# Side-chain swaps in a minibinder against a drug/metabolite transporter

The site on this eukaryotic member of the drug/metabolite transporter superfamily posed a problem of fit. Its helices presented mostly nonpolar side chains, which a binder had to cover while accommodating scattered hydroxyls and charges. No binder was made or assayed; all structures and outcomes were computed.

Target sequence: MSFLTPENYNNAVAFVMAAYALQFLFMPAKIITDHFKATTPAIALFVARGSAAPMLSMAYAMYKMQDLQYTVVSTIIVAFMYPLNAKYNIFQKLKVIYPMHYVPEALMTTLTTTGIYLLAQ

Starting 91-residue binder: DDDDKKIYLTQVLHFLIYQFLFMSVLFYSNDDDDDDDVKIFEDMFKDFISFIRSIFSILFGDDGDDDVDKLIKIAKKKMKILSKEVKEENN

Co-folded model of the target and the binder:
């Protein structure tokens, strides 16, 4: 018996996106300094807060449409940062902080592989 | 419904534009003296756009999607404005 269904997957991805969006919206300085060795000038905070709106829009679409293809394709598009990192060494240049930055890396890897598995059924 | 999927997938592009803006801010704040970072960022953006066009072509069969082109134009304009503001803040 599996709790891994398209509905549970769509809701889980929507929840992860919404949870990150709320952190960007309400605690942008904390999420930045937790994940990056960087200062938090006003422009960085503004851009972080601005990303919350499209993230919430994605979460809403995943939850409401319950369309597995949409959720998986969206997750793959977001996960394209990992091939880009392999090619351009992005995480080193961004000075990401471990172990905290393992959290979004593990989440994206898990959600992408799980989504592909569900589509293949 | 395919029309709904296309609209909502266009919203994913808005999120990714913000992610590239965010990376741009961090790149310029951390490595101001490295001209290679600008080229790397441009190449990353080009590779990302190529990937997005491939996804839309596979899903919708439209290689010249005007919506993707409009979003790219907006993203480039915002990045130019943001780069100017970061430069002014650092000077």
């Amino acid at each position: 018996m599996s709790f891994l269904t398209p509905e549970n997957y769509n809701n889980a991805v929507a929840f992860v996106m919404a949870a990150y969006a709320l952190q960007f919206l309400f605690m942008p300085a904390k999420i930045i300094t937790d994940h990056f060795k960087a200062t938090t000038p006003a422009i960085a905070l503004f851009v972080a807060r601005g990303s919350a709106a499209p993230m919430l829009s994605m979460a809403y679409a995943m939850y409401k449409m319950q369309d597995l293809q949409y959720t998986v394709v969206s997750t793959i598009i977001v996960a394209f940062m990992y091939p880009l990192n392999a090619k351009y060494n992005i995480f080193q240049k961004l000075k990401v902080i471990y172990p905290m930055h393992y959290v979004p890396e593990a989440l994206m890897t898990t959600l992408t592989t799980t989504g592909i598995y569900l589509l293949a059924q | 419904d395919d029309d709904d999927k296309k609209i909502y997938l266009t919203q994913v592009l808005h999120f990714l534009i913000y992610q590239f803006l965010f990376m741009s801010v961090l790149f310029y704040s951390n490595d101001d003296d490295d001209d290679d970072d600008v080229k790397i960022f441009e190449d990353m953006f080009k590779d990302f756009i190529s990937f997005i066009r491939s996804i839309f072509s596979i899903l919708f069969g439209d290689d010249g999607d005007d919506d993707v082109d409009k979003l790219i134009k907006i993203a480039k304009k915002k990045m130019k404005i943001l780069s100017k503001e970061v430069k002014e803040e650092n000077n």

Each design modified the reference, the best binder up to that point, and its swaps were carried forward only where stated. Residues belong to the binder unless assigned to the target.

## Histidine in place of Leu9; tyrosine in place of Phe27, Asp47 and Phe51

This variant was predicted to perform worse than the reference. In helix 1, His9 lost target Tyr70, while Tyr27 kept its partners. In helix 2, Tyr51 gained a hydrogen bond, but Tyr47 surrendered a salt bridge to target Lys87 and a hydrogen bond to target Tyr88, plausibly a greater loss.

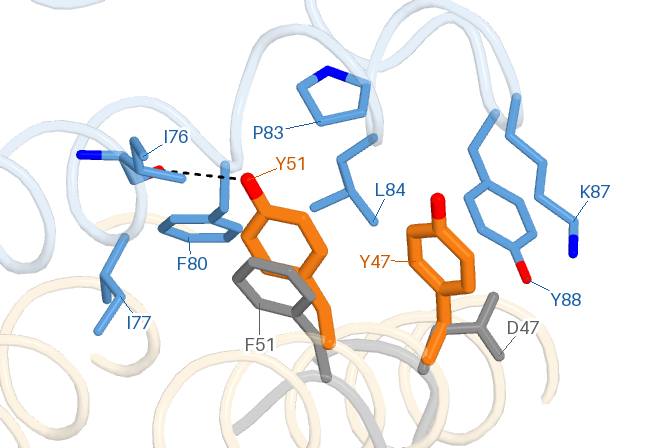
Tyrosine (orange) in place of Asp47 and Phe51 (gray), with target Phe80, Lys87 and Tyr88 (blue). Dashes in these pictures mark polar contacts in a single prediction; the discussion ignores those that don't recur across predictions.

## Serine in place of Gln11; alanine in place of Val86

The computed verdict on binding was steady. Gln11 in helix 1 had only grazed target Ser57, whereas serine hydrogen-bonded to it. Position 86 in helix 3 remained marginal to the interface.

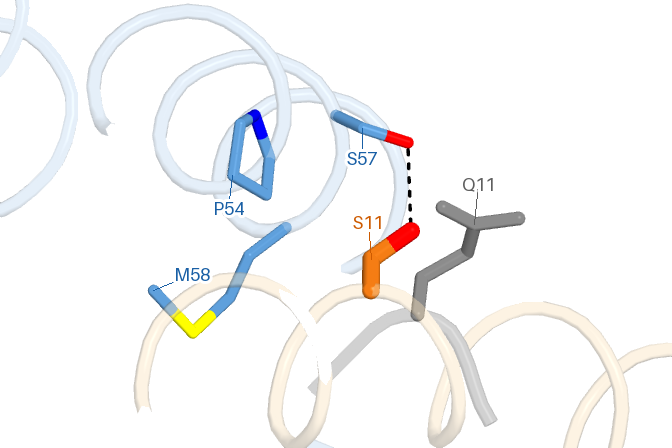
Serine in place of Gln11, with target Ser57.

## Lysine in place of Gln11; valine in place of Phe22; isoleucine in place of Phe51 and Leu59

These swaps made no appreciable difference to modelled binding. Lys11 rested against target Ser57, and position 22 in helix 1 traded target Ile32 and Phe36 for target Val47 and Ala48. Both helix 2 isoleucines had nonpolar partners, suggesting that alternative hydrophobic packing sufficed.

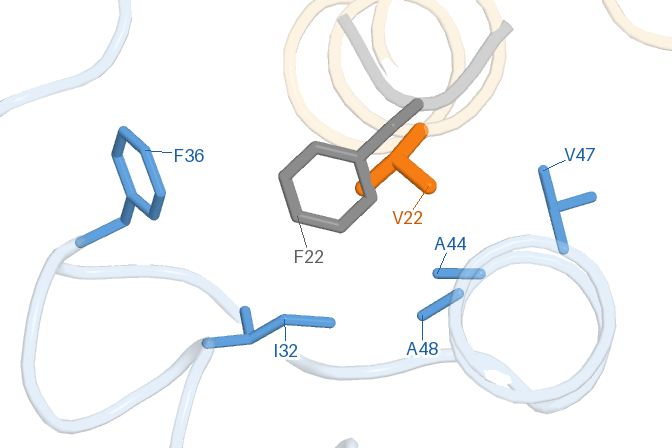
Valine in place of Phe22, with target Ile32, Phe36 and Val47.

## Valine in place of Leu9; serine in place of His14; tyrosine in place of Met23; aspartate in place of Phe51

After these swaps, the binder was expected to hold the target more loosely. Val9 lost target Tyr70, Ser14 kept target Pro54, and Tyr23 exchanged target Met81 for target Phe36. Asp51 placed a charge against target Phe80, probably at a cost in desolvation.

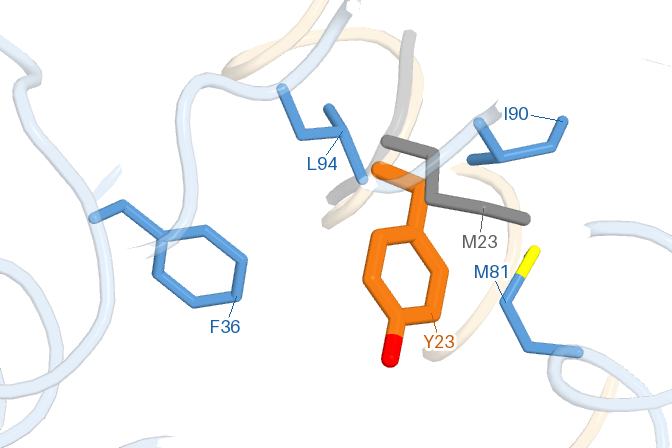
Tyrosine in place of Met23, with target Phe36 and Met81.

## Serine in place of Gln11; isoleucine in place of Leu16

This helix 1 pair improved predicted binding, and the design became the reference. Ser11 again hydrogen-bonded to target Ser57, while Ile16 retained leucine's partners, target Ile77 and Val78. Because serine had brought no gain alongside Ala86, isoleucine's branching may have mattered, although its contacts did not show why.

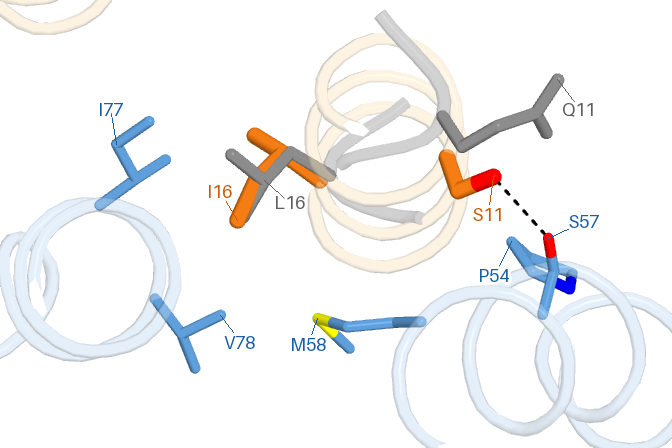
Serine in place of Gln11 and isoleucine in place of Leu16, with target Ser57, Ile77 and Val78.

## Asparagine in place of Asp43; glutamine in place of Ile55

Against the target, this helix 2 variant was computed to perform worse. The backbone at position 43 lost its hydrogen bond to target Tyr88. Position 55, previously peripheral, now pressed a polar amide against target Ile77, a likely mismatch.

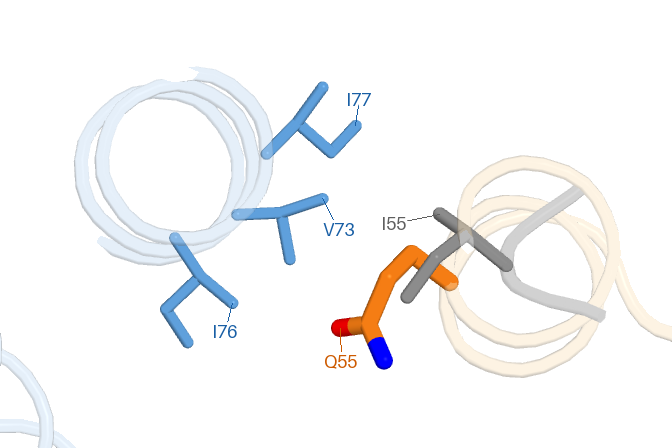
Glutamine in place of Ile55, with target Val73 and Ile77.

## Phenylalanine in place of Tyr8 and Tyr18; isoleucine in place of Val12; glutamate in place of Asp43

The predicted verdict was weaker binding. The backbones at positions 8 and 43 lost hydrogen bonds to target Tyr70 and Tyr88, respectively. In helix 1, Phe18 lost target Val47 and the larger Ile12 lost target Tyr70 and Ser74, suggesting poorer seating.

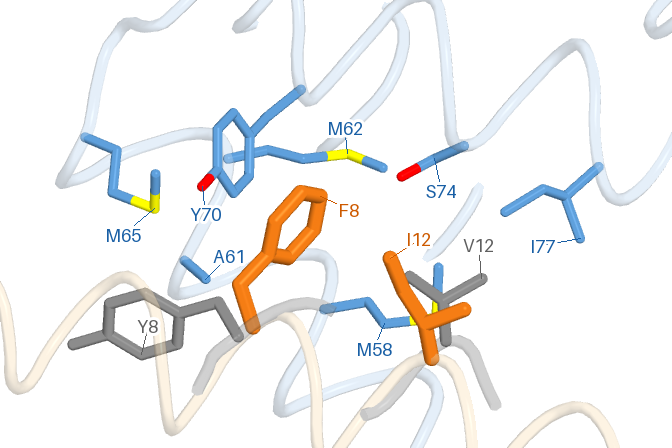
Phenylalanine in place of Tyr8 and isoleucine in place of Val12, with target Met58 and Tyr70.

## Phenylalanine in place of Tyr8; valine in place of Phe51

These swaps made the design bind worse in the model. Phe8 reached additional target methionines but again lacked the backbone hydrogen bond to target Tyr70. Val51 kept target Phe80 but lost target Ile76 and Ile77, perhaps being too short to span them.

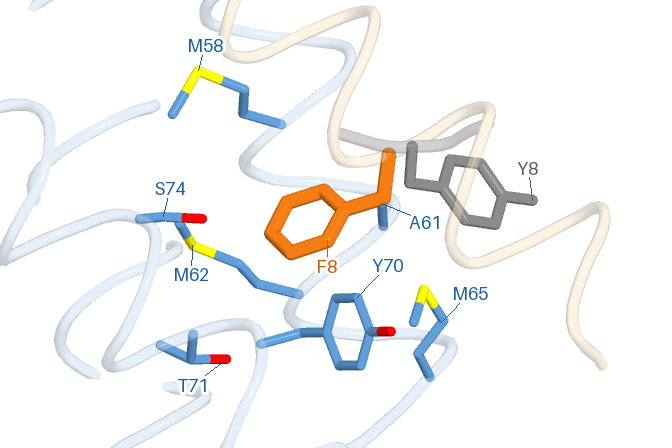
Phenylalanine in place of Tyr8, with target Met58, Met62 and Tyr70.

## Histidine in place of Phe15; serine in place of Asp47

After these swaps, the predicted hold on the target loosened. His15 in helix 1 kept most of phenylalanine's contacts but set a polar ring among target Pro54, Met55, Met58 and Val78. Ser47 forfeited the bonds to target Lys87 and Tyr88. Either change could have been responsible.

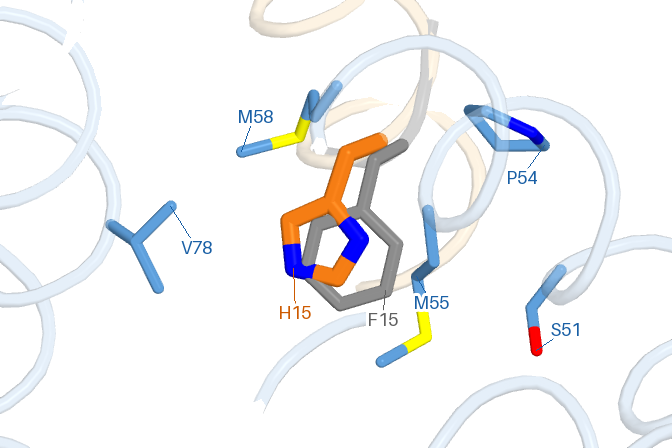
Histidine in place of Phe15, with target Met55, Met58 and Val78.

## Glutamine in place of Tyr18; tyrosine in place of Phe48; serine in place of Glu85; phenylalanine in place of Glu89

This combination left computed binding about the same. Gln18 and, in helix 2, Tyr48 gained hydrogen bonds to the target backbone. In helix 3, Phe89 met target Ile43 and Ser85 made no lasting contact. Lost packing, including that between position 18 and target Pro54, may have offset the gains.

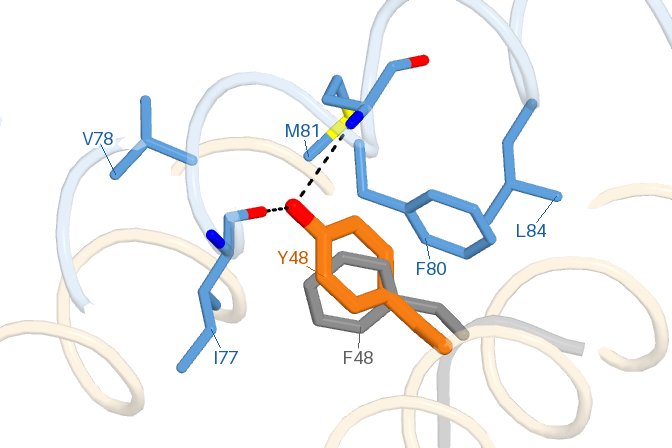
Tyrosine in place of Phe48, with target Ile77 and Met81.

## Alanine in place of Phe15; threonine in place of Asn30

This variant was predicted to underperform the reference. Phe15 had spanned target Ser51, Pro54, Met55, Met58 and Val78, whereas alanine reached only the proline, probably leaving hydrophobic surface uncovered. Position 30, late in helix 1, stayed peripheral.

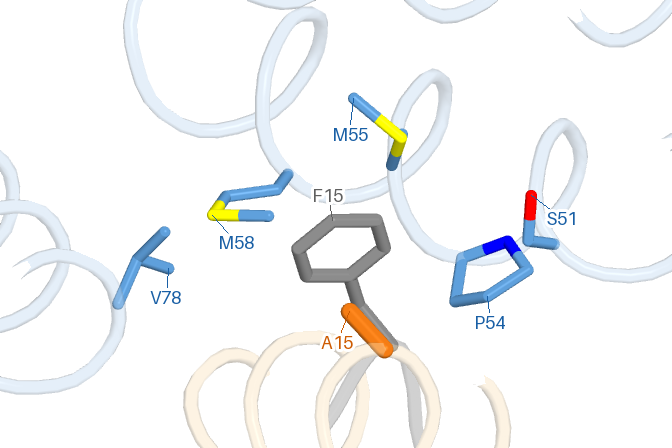
Alanine in place of Phe15, with target Pro54, Met55 and Met58.

## Isoleucine in place of His14; tryptophan in place of Ile16; glutamate in place of Asn30; phenylalanine in place of Met44

The modelled verdict was poorer binding. Ile14 kept target Pro54 and Glu30 remained marginal. Trp16 and, in helix 2, Phe44 both gained target Met81, but Phe48 lost target Phe80 and Leu84, suggesting that the new rings crowded it out.

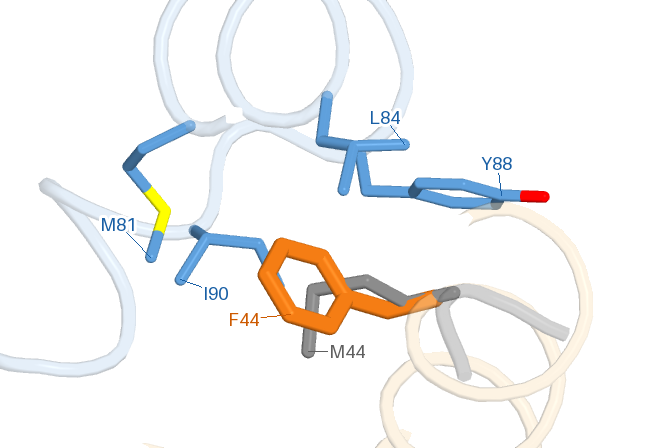
Phenylalanine in place of Met44, with target Met81, Leu84 and Tyr88.

## Aspartate in place of Ser11; leucine in place of Ile16

This pair made predicted binding worse. Asp11 preserved the hydrogen bond to target Ser57 but added charge near a nonpolar surface, while the restored Leu16 lost target Val78. Both were plausible costs.

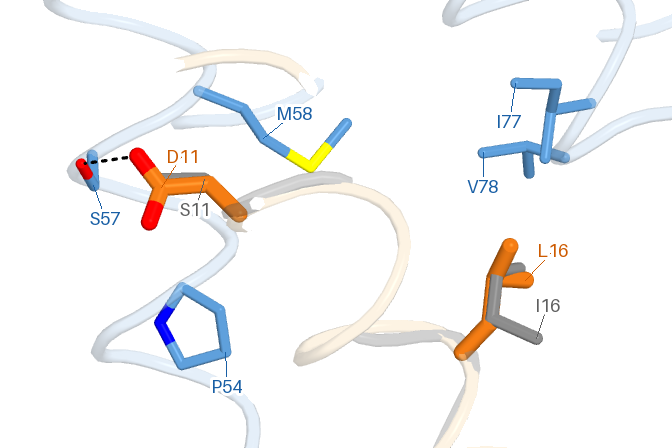
Aspartate in place of Ser11 and leucine in place of Ile16, with target Ser57 and Val78.

## Serine in place of Leu9; arginine in place of Val12; asparagine in place of Asp43; leucine in place of Ile55

After these swaps, the modelled binder held on less tightly. Asn43 kept target Tyr88 and Leu55 met target Ile76. Arg12 hydrogen-bonded to target Ser74 but lost target Ile77, Ser9 lost target Tyr70, and Lys5 lost its salt bridge to target Asp67. The start of helix 1 may have been unseated.

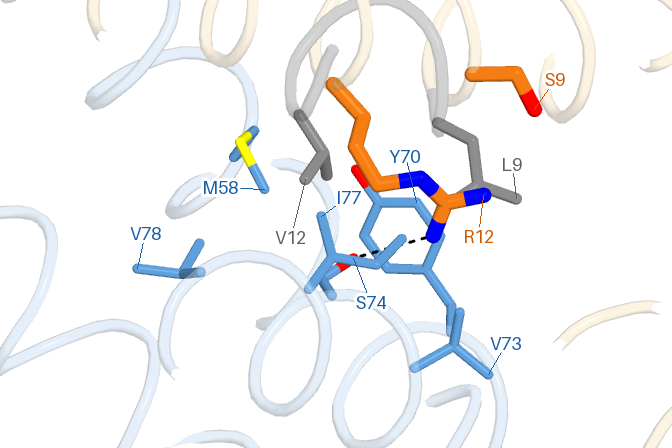
Serine in place of Leu9 and arginine in place of Val12, with target Tyr70 and Ser74.

## Proline in place of Asp34; valine in place of Met44

These swaps left expected binding essentially unchanged. Loop position 34 had no stable target contact with either side chain. Val44 retained target Tyr88 and Ile90, suggesting that a smaller aliphatic group sufficed there.

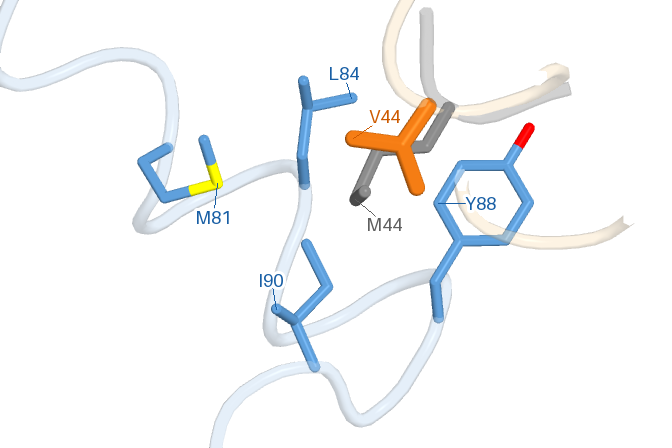
Valine in place of Met44, with target Tyr88 and Ile90.

## Glutamate in place of Tyr8; leucine in place of Ser29 and Ile40; isoleucine in place of Met44

This variant was predicted to outperform the reference, and replaced it. Glu8 preserved tyrosine's packing and the backbone hydrogen bond to target Tyr70. Leu29, late in helix 1, settled against target Pro41, which serine had only brushed. In helix 2, Leu40 added target Lys93 and Ile44 kept methionine's partners. Broader nonpolar coverage may explain the gain, but no swap was isolated.

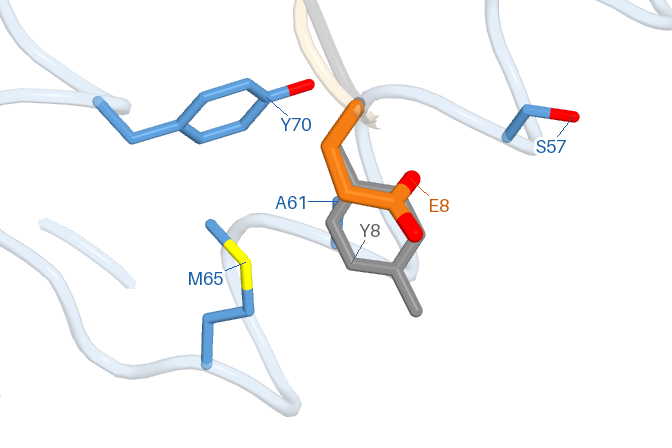
Glutamate in place of Tyr8, with target Ala61, Met65 and Tyr70.

## The resulting binder and the target's preferences

That design was the best overall, with far better predicted binding than the start and a confidently modelled interface. It carried Glu8, Ser11, Ile16, Leu29, Leu40 and Ile44.

Final sequence: DDDDKKIELTSVLHFIIYQFLFMSVLFYLNDDDDDDDVKLFEDIFKDFISFIRSIFSILFGDDGDDDVDKLIKIAKKKMKILSKEVKEENN

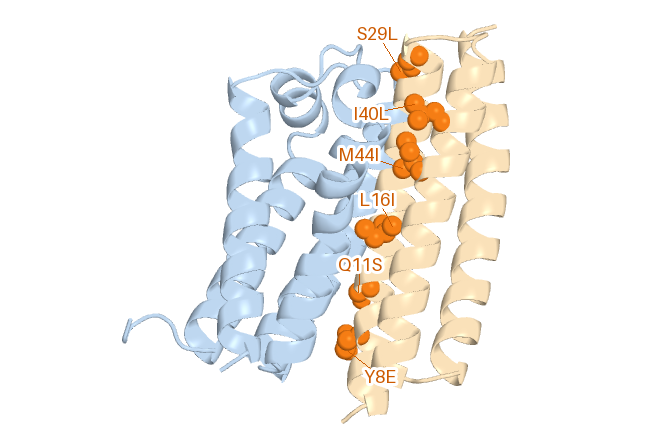
The final complex, with the target pale blue, the binder pale orange and changed side chains as orange spheres.

Because swaps always came in groups, preferences at single positions remained inferences. On helix 1, the predictions favored Leu9 against target Tyr70, a compact Val12, a large nonpolar ring at position 15, and branched aliphatic side chains at 16 and 29. Serine suited position 11, although its hydrogen bond was absent from the final design, and position 8 did not require a ring.

On helix 2, they favored aliphatic side chains at 40 and 44 around target Tyr88, aspartate at 43 and 47, the latter paired with target Lys87, and phenylalanine or isoleucine at 51. They disfavored designs that removed that salt bridge, shrank Phe15 or made it polar, placed charge at 12 or 51, or put large rings at both 16 and 44.